# Designing a minibinder for Brachionus placenta-specific protein 8

The target is placenta-specific protein 8 from Brachionus, or possibly one domain of it.

Target sequence: MAVVYHQPNPGEFRHSLFGCCDNCSDCLCAYFCPNCYSYCASQDAGEGTLMSCIHCFLFPCTLCCLRNAVRGKRGIEGGCCKDFCISYLCPCCAIIQIRREFND

Starting minibinder: SESELAAIFEQQLREIREVFKDRVSKEEIDEVIRLLRKVFAAFEGNEAAQREILERIAAMLEFFRNN

Backbone model:
Amino acid sequence: MAVVYHQPNPGEFRHSLFGCCDNCSDCLCAYFCPNCYSYCASQDAGEGTLMSCIHCFLFPCTLCCLRNAVRGKRGIEGGCCKDFCISYLCPCCAIIQIRREFND
Amino acid sequence: SESELAAIFEQQLREIREVFKDRVSKEEIDEVIRLLRKVFAAFEGNEAAQREILERIAAMLEFFRNN
């Protein structure tokens, strides 16, 4: 039985991009430990160990790729340009959104 | 310069294959290399970003070379 008993809005992330500060713990973790947060998000998305290490060490430079992979895995609508812009402009919010997709 | 950064980047890709050849599958290494080429190219013309990428890859390689 999934933790969520019904699907949220299909084709969208479960949590808004700009809701990143709704949880102080998530904000603090993403701000101070974004590399570890990226590794965990990549693992949650089912990526291999080397790929997760790449996301960890290269945060936020590979974040657009991680976001794209998550969108593909969860059937979330979007495009590569949007992934790049969001990851470049607001990496902390983007990584929190990804983590919450699998953990909240 | 851009040519120097590109040469360093290509050397780092070769090092990734060597360091990880016995740790992860060749398919994952190839996928990672494709991703890294895309990311490096996306910051073409931004030397500061490309240098940061190279520094991060170097740190990762150093970490795994010693462990």

Every structure and outcome here is a model prediction, and experiments might show something different.

## The edges and middle of the binding face

What happens when the binder takes two replacements, Glu28 to Trp and Arg56 to Trp? Glu28, in its second helix, rests against the target's Gly48 and Leu50 and hydrogen-bonds to the backbone from Thr49 to Met51. Arg56, in its third, lies along the target's Phe57 and Leu58 and bonds to the backbone of Phe57 and Phe59.

Predicted binding is far weaker, with no reliable placement on the target. Rigid rings probably cannot follow the backbone as these flexible polar side chains do.

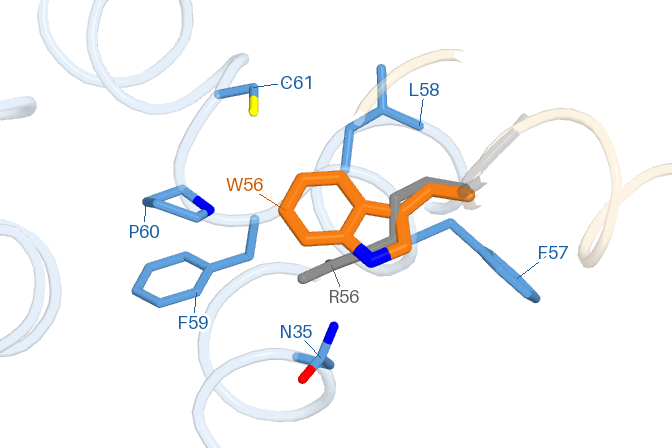
Arg56 to Trp, overlaid on the earlier pose near target Phe57, Leu58 and Phe59, with the old side chain gray, the new one orange and the target blue. These views use one predicted model apiece and draw its polar contacts as dashes; some don't hold up in repeat predictions, and the text doesn't count them.

How does the second helix respond to Leu36 to Phe and Ala42 to Lys? Leu36 touches the target's Ile54, while Ala42 has no consistent partner.

This variant ranks far worse, and its position on the target is uncertain. The ring may crowd the core, though the new lysine could also be responsible.

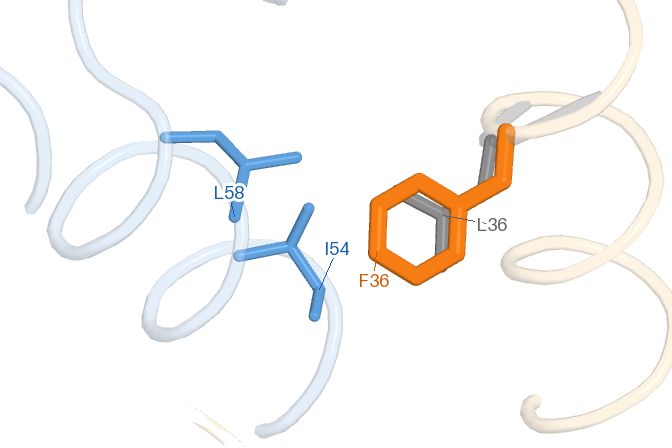
Leu36 to Phe beside target Ile54 and Leu58.

What do Phe20 to Tyr and Val39 to Ile do? Phe20, in the first helix, meets the target's Leu50, and Val39, in the second, sits against the target's Cys61 and Thr62.

The ranking hardly moves, so the start remains the running best. Both new residues keep those partners, probably because they resemble the old ones. Elsewhere, the binder's Glu28, Ile53 and Ile57 lose some packing at no evident net cost.

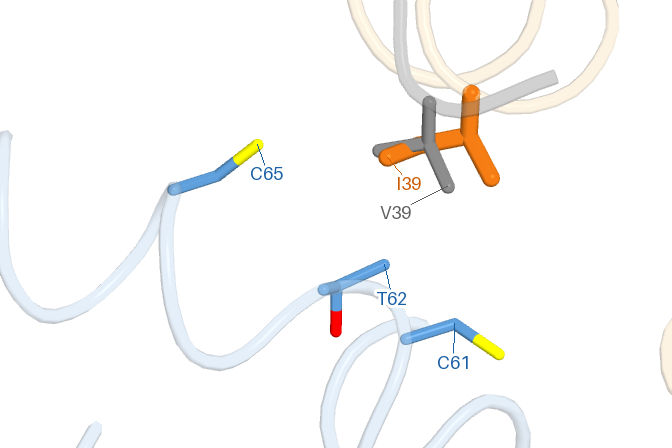
Val39 to Ile with target Cys61, Thr62 and Cys65.

What if the binder's arginines are exchanged, Arg23 to Lys and Arg56 to Lys? Position 23 is in a loop with no regular target contact, whereas Arg56 bonds to the backbone of the target's Phe57 and Phe59.

Predicted binding is about the same, and neither replacement is kept. Lys56 retains the Phe59 bond and lies against the target's Leu58 and Cys61, but lets go of Phe57. Another long, positively charged side chain can apparently do much of arginine's job.

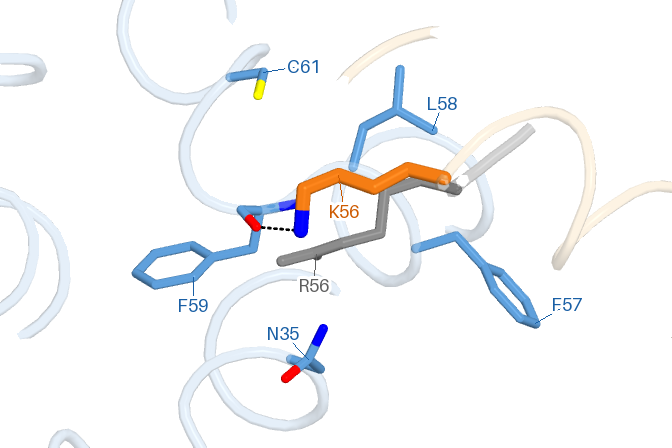
Arg56 to Lys among target Phe57, Leu58, Phe59 and Cys61.

## Around the target's Leu50 and Ile54

How does the binder fare with Val24 to Gln, Glu28 to Val, Leu36 to Ile and Ile57 to Val? Val24, in the loop after the first helix, and Glu28 both meet the target's Leu50. Leu36 touches the target's Ile54, and Ile57, in the third helix, the target's Leu58.

The modelled interaction gets much weaker, and no dependable complex emerges. Valine cannot make glutamate's side-chain hydrogen bonds, and the other replacements alter hydrophobic packing, so several losses may add up.

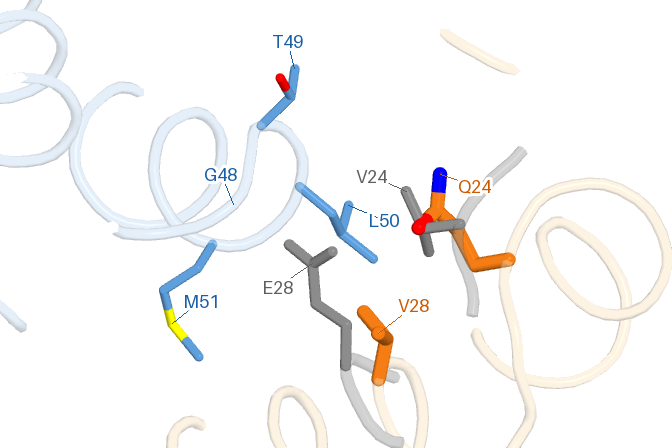
Glu28 to Val and Val24 to Gln near target Thr49, Leu50 and Met51.

And with Val24 to Ile, Leu36 to Gly, Val39 to Ile and Ala42 to Met? The original valines touch the target's Leu50 and its Cys61 and Thr62 respectively. Leu36 covers the target's Ile54, and Ala42 has no lasting contact.

The variant ranks far worse and cannot be placed with confidence. Ile39 was tolerated earlier, so suspicion falls more on the others, especially Gly36, which could both leave a cavity and loosen the helix.

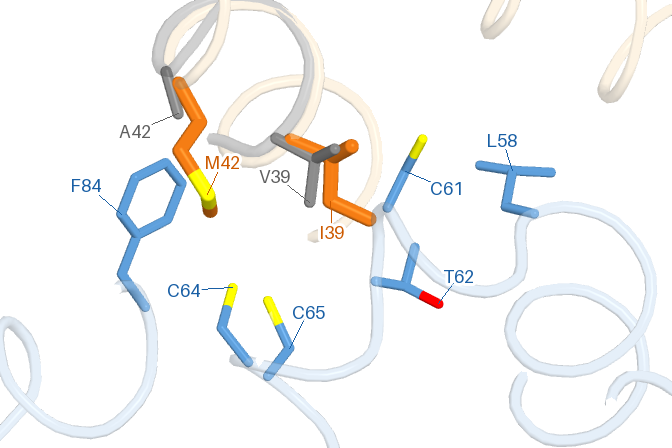
Val39 to Ile and Ala42 to Met, overlaid on the earlier pose near target Cys61, Thr62, Cys65 and Phe84.

What comes of Val24 to Trp, Glu28 to Tyr, Arg56 to Ile and Ala59 to Ile? The binder's Val24 and Glu28 flank the target's Leu50, while its Arg56 and Ala59 lie against the target's Phe57.

Predicted binding is much weaker, with no settled pose. The likely trouble is added bulk where small residues sat, combined with the removal of both side chains that bond to the target's backbone.

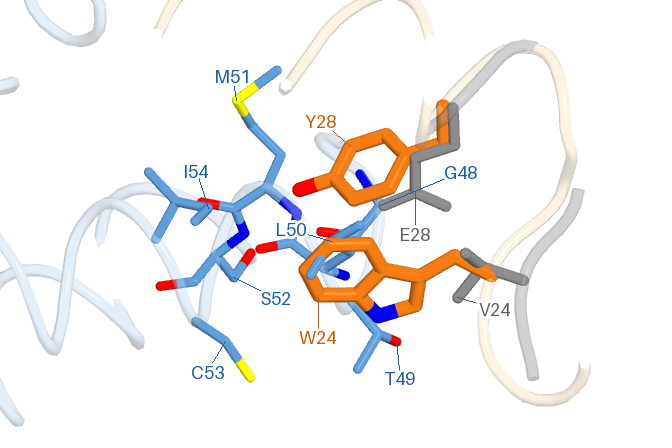
Glu28 to Tyr and Val24 to Trp, overlaid on the earlier pose around target Thr49, Leu50 and Met51.

What about Glu28 to Val, Glu31 to Gly, Phe43 to Met and Phe63 to Val? The glutamates sit by the target's Leu50 and Met51. Phe43, late in the second helix, reaches the target's Phe84, and Phe63, in the third, meets the target's Phe57.

This one ranks worse, though it still docks. Val28 has no steady partner, Gly31 and Val63 only graze the target, and Met43 touches the target's Cys61 instead of Phe84. Thinner coverage across the interface probably explains the decline.

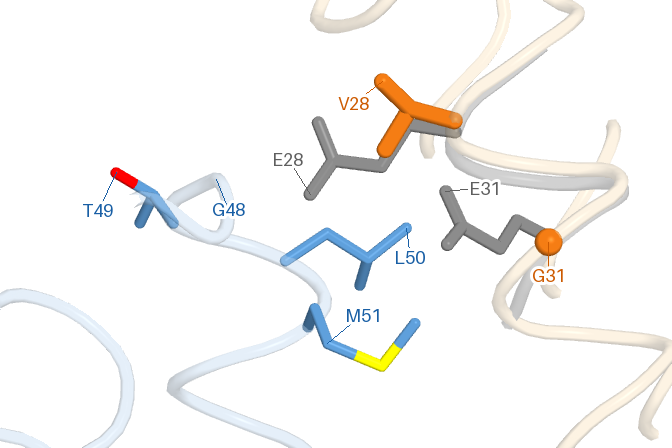
Glu28 to Val and Glu31 to Gly beside target Thr49, Leu50 and Met51.

Do Val24 to Ala and Glu52 to Asp make a difference? Val24 rests on the target's Leu50, and Glu52, in the third helix, makes no consistent contact.

The modelled interaction is essentially unchanged, and the start stays the running best. Ala24 still reaches the target's Leu50, although the binder's Met60 no longer does, and Asp52 brushes the target's Cys61. A methyl group seems sufficient at position 24.

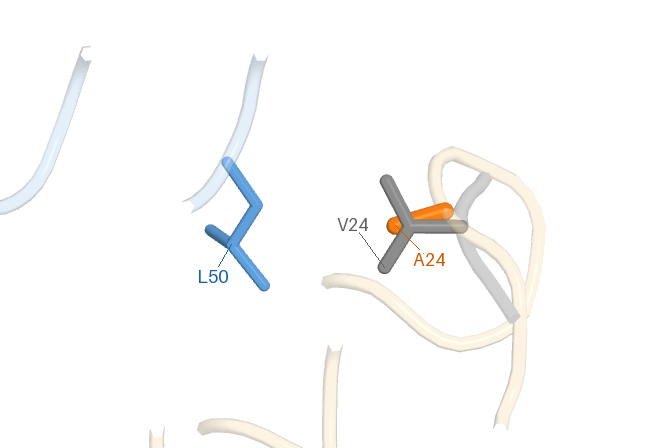
Val24 to Ala next to target Leu50.

## The hydrophobic core and its rim

How does the core take Val32 to Ile, Leu35 to Ile, Arg56 to Tyr and Met60 to Phe? In the second helix, Val32 touches the target's Leu50, Met51 and Ile54, and Leu35 the target's Met51, Thr62 and Cys65. In the third, Arg56 bonds to the target's backbone, and Met60 spans the target's Leu50, Cys53, Ile54 and Phe57.

The ranking drops sharply, and no convincing pose remains. Every new residue is largely hydrophobic, which suggests that shape matters too, though losing Arg56 might be enough.

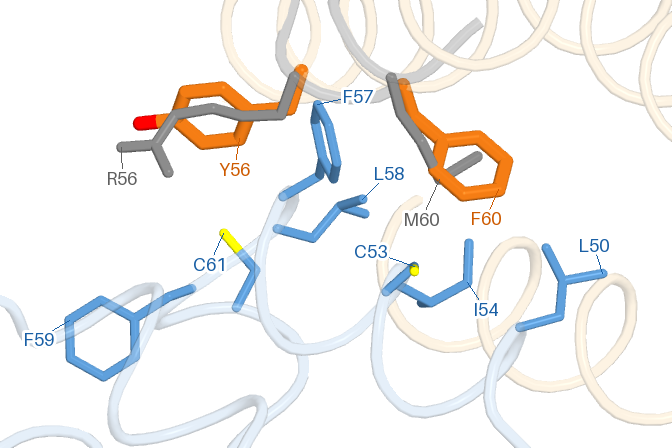
Met60 to Phe and Arg56 to Tyr near target Ile54, Phe57, Leu58 and Phe59.

What follows from Glu28 to Trp, Phe43 to His, Arg56 to Thr and Ala59 to Met? Glu28 and Arg56 supply the binder's hydrogen bonds to the target's backbone. Phe43 meets the target's Phe84, and Ala59 the target's Phe57.

Predicted binding is far weaker, and the docking is unreliable. Threonine is polar but probably too short to stand in for arginine, and the other replacements may add to the damage.

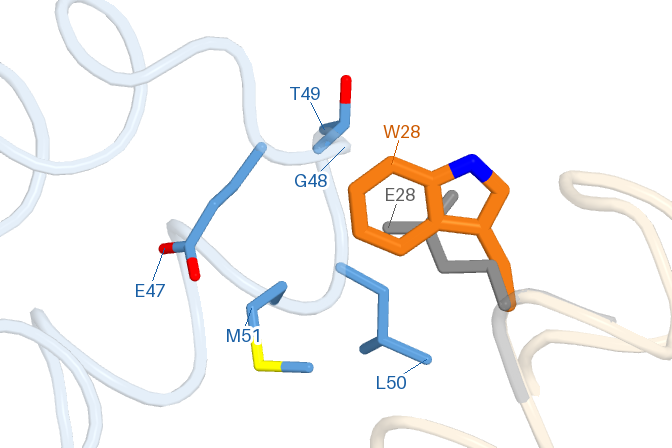
Glu28 to Trp, overlaid on the earlier pose beside target Gly48, Thr49, Leu50 and Met51.

What if Val24 to Ala and Glu52 to Asp are joined by Leu5 to Gln and Lys38 to Arg? Of the original residues, only Val24 steadily touches the target, at Leu50. Leu5 is in the first helix and Lys38 in the second.

The modelled interaction gets stronger, and this variant becomes the running best. Ala24 keeps its partner, Arg38 and Asp52 skim the target's Cys65 and Cys61 respectively, and Gln5 stays clear. Since Ala24 and Asp52 were neutral as a pair, Gln5, Arg38 or both seem to make the difference, but such faint contacts do not explain how.

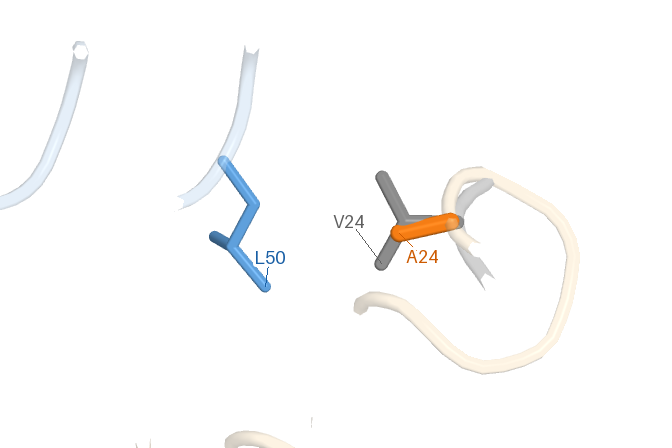
Val24 to Ala alongside target Leu50.

On this new background, what do Glu28 to Asp and Glu31 to Lys do? The binder's Glu28 started out bonded to the target's backbone from Thr49 to Met51, and Glu31 lies against the target's Met51.

The variant ranks better, and both replacements are carried forward. Yet Asp28 only grazes the target's Leu50, and Lys31 its Met51. The binder's Phe64 gains contact with the target's Phe57, while Arg56 loses its bond there and Leu36 eases off the target's Ile54. The contacts offer no clear explanation, but Glu28's hydrogen bonds are evidently dispensable.

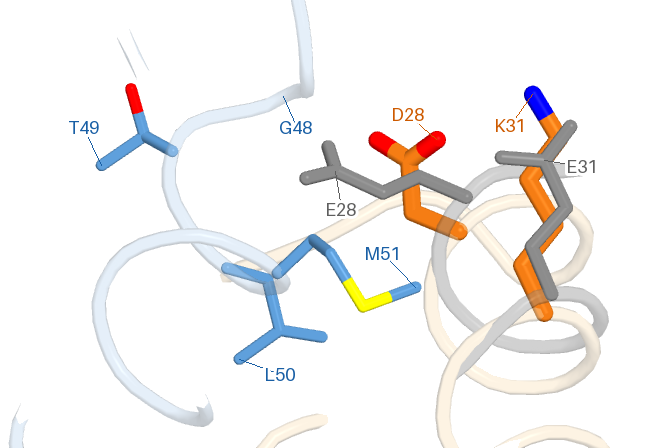
Glu28 to Asp and Glu31 to Lys near target Thr49, Leu50 and Met51.

What is the effect of Lys31 to Glu with Arg56 to Lys? Lys31 lightly touches the target's Met51, and Arg56 now rests on the target's Leu58 and bonds to its Phe59 backbone.

Predicted binding holds level, so the running best stands. Glu31 regains its packing on Met51, while Lys56 meets the target's Leu58 and Cys61 without the hydrogen bond. Unless the effects cancel, neither that bond nor the charge at position 31 seems decisive.

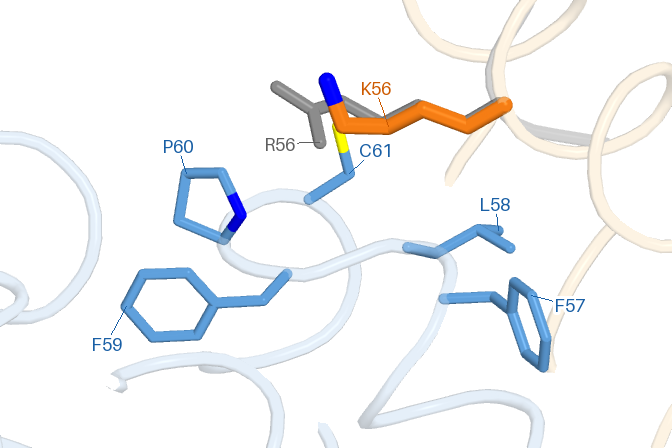
Arg56 to Lys beside target Leu58, Phe59 and Cys61.

## From the target's Phe57 to its Tyr88

How do Asp28 to Trp, Ile53 to Lys, Ile57 to Leu and Met60 to Tyr play out? Asp28 just reaches the target's Leu50. Along the third helix, Ile53 touches the target's Cys61, Ile57 its Leu58, and Met60 its Ile54 and Phe57.

The modelled interaction gets far weaker, with no trustworthy pose. Rings at position 28 or 60 have accompanied large drops before, so crowding is plausible, though no replacement is isolated.

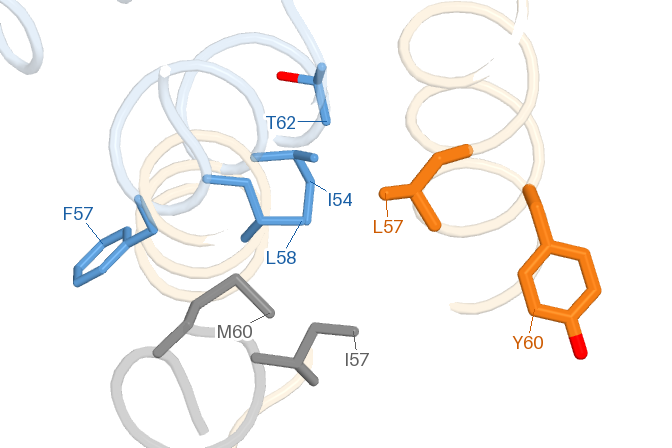
Met60 to Tyr and Ile57 to Leu, overlaid on the earlier pose near target Ile54, Phe57 and Leu58.

What happens to the third helix with Ile53 to Trp, Arg56 to Val, Met60 to Ile and Phe64 to Leu? The original residues line the target from Cys61, through Leu58 and Ile54, to Cys53 and Phe57, where Phe64 sits.

This variant ranks far worse and finds no definite seat. Valine and isoleucine branch close to the backbone and probably lack the reach and flexibility of arginine and methionine. Tryptophan may also be too large.

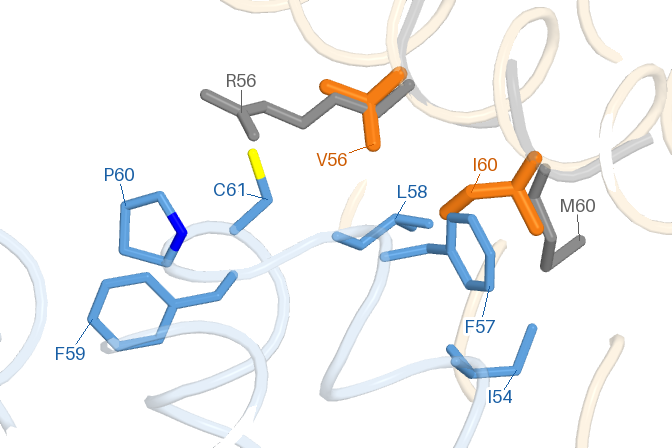
Arg56 to Val and Met60 to Ile, overlaid on the earlier pose by target Ile54, Phe57, Leu58 and Phe59.

How about Leu36 to Trp and Phe43 to Tyr in the second helix? Leu36 now only brushes the target's Ile54 and Leu58, while Phe43 nestles against the target's Phe84 and Tyr88.

Predicted binding is much weaker, and the placement is doubtful. Every variant altering Leu36 has done badly, so it may help shape the binder's own core despite its light target contact. Tyrosine's added hydroxyl could contribute too.

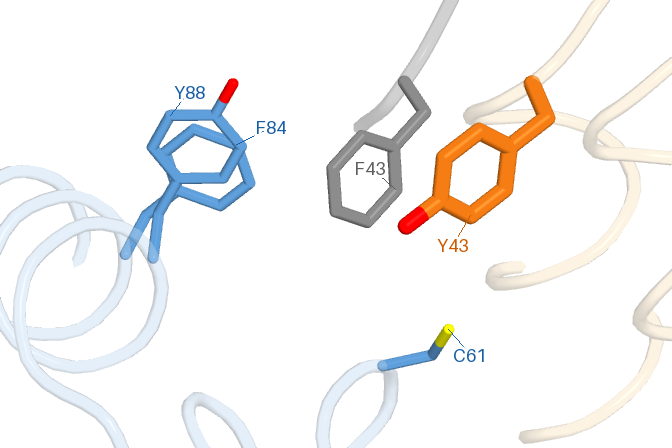
Phe43 to Tyr with target Cys61, Phe84 and Tyr88.

What do Val39 to Ile and Phe63 to Asn do together? Val39 sits on the target's Cys61 and Thr62, and Phe63 against the target's Phe57.

The variant ranks worse and is set aside. Ile39 adds the target's Cys65, and Asn63 still touches its Phe57. The binder's Arg56 regains its hold on that ring and its backbone, but Phe64 loses contact. With Ile39 tolerated earlier, the likelier cost is trading an aromatic partner for a small polar one.

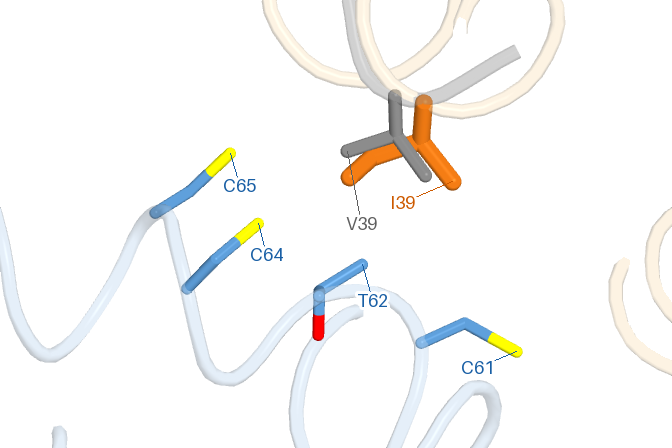
Val39 to Ile near target Cys61, Thr62 and Cys65.

What results from Glu2 to Pro and Ile53 to Glu? Glu2, at the start of the first helix, has no regular target contact, and Ile53 leans on the target's Cys61.

Predicted binding is stronger, making this variant the running best. Pro2 stays off the target, and Glu53 only skims the target's Leu58 and Cys61. Proline often suits a helix's first turn, and glutamate might pair with the binder's own Arg56, but the contacts confirm neither idea.

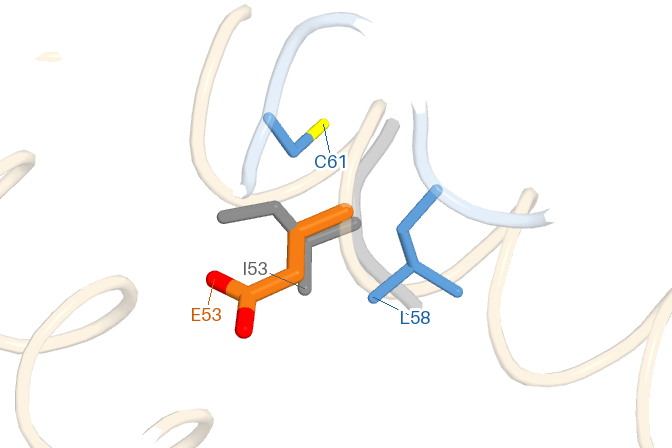
Ile53 to Glu beside target Leu58 and Cys61.

## The interface as a whole

That variant is the overall best, ranking far better than the start with a confidently predicted interface. It carries Pro2, Gln5, Ala24, Asp28, Lys31, Arg38, Asp52 and Glu53.

Its sequence: SPSEQAAIFEQQLREIREVFKDRASKEDIDKVIRLLRRVFAAFEGNEAAQRDELERIAAMLEFFRNN

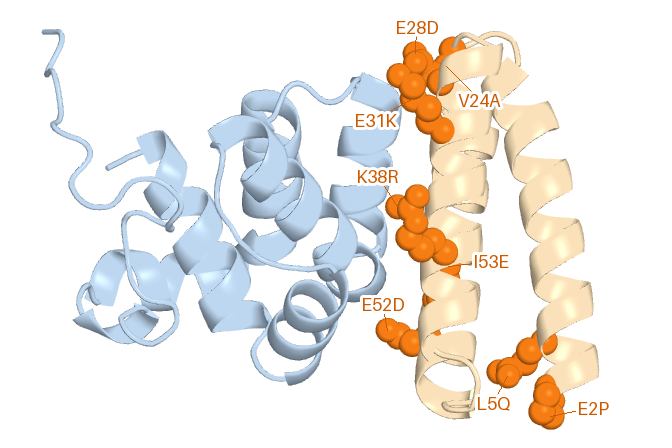
The whole final complex, with the target pale blue, the binder pale orange and side chains that differ from the start shown as orange spheres.

The predictions favor a closely fitted hydrophobic face. The binder's Phe20, Ala24, Val32 and Leu35 cover the target's Leu50, Met51 and Ile54, while Leu35 and Val39 cover its Cys61, Thr62 and Cys65. Flexible Met60 bridges the target's Ile54 and Phe57, and Ile57 meets its Leu58. Aromatic partners appear to suit the target's rings: binder Phe63 and Phe64 lie against Phe57, and Phe43 against Phe84 and Tyr88. Nearby, the binder's Ala42 touches the target's Phe84, and its Asn46 hydrogen-bonds to the target's Tyr88.

At the rim, the predictions favor a long, positive side chain at binder position 56, beside the target's Leu58 and Phe59, and a small one at 24. Acidic residues fit at 28 and 53, even with little contact. They argue against large rings at 24, 28, 36, 56 and 60, short side chains at 56, replacing Leu36, and giving up the phenylalanines at 43 and 63. Because replacements always came in groups, these are patterns rather than isolated effects, but every predicted gain comes from adjusting the periphery while keeping the core residues.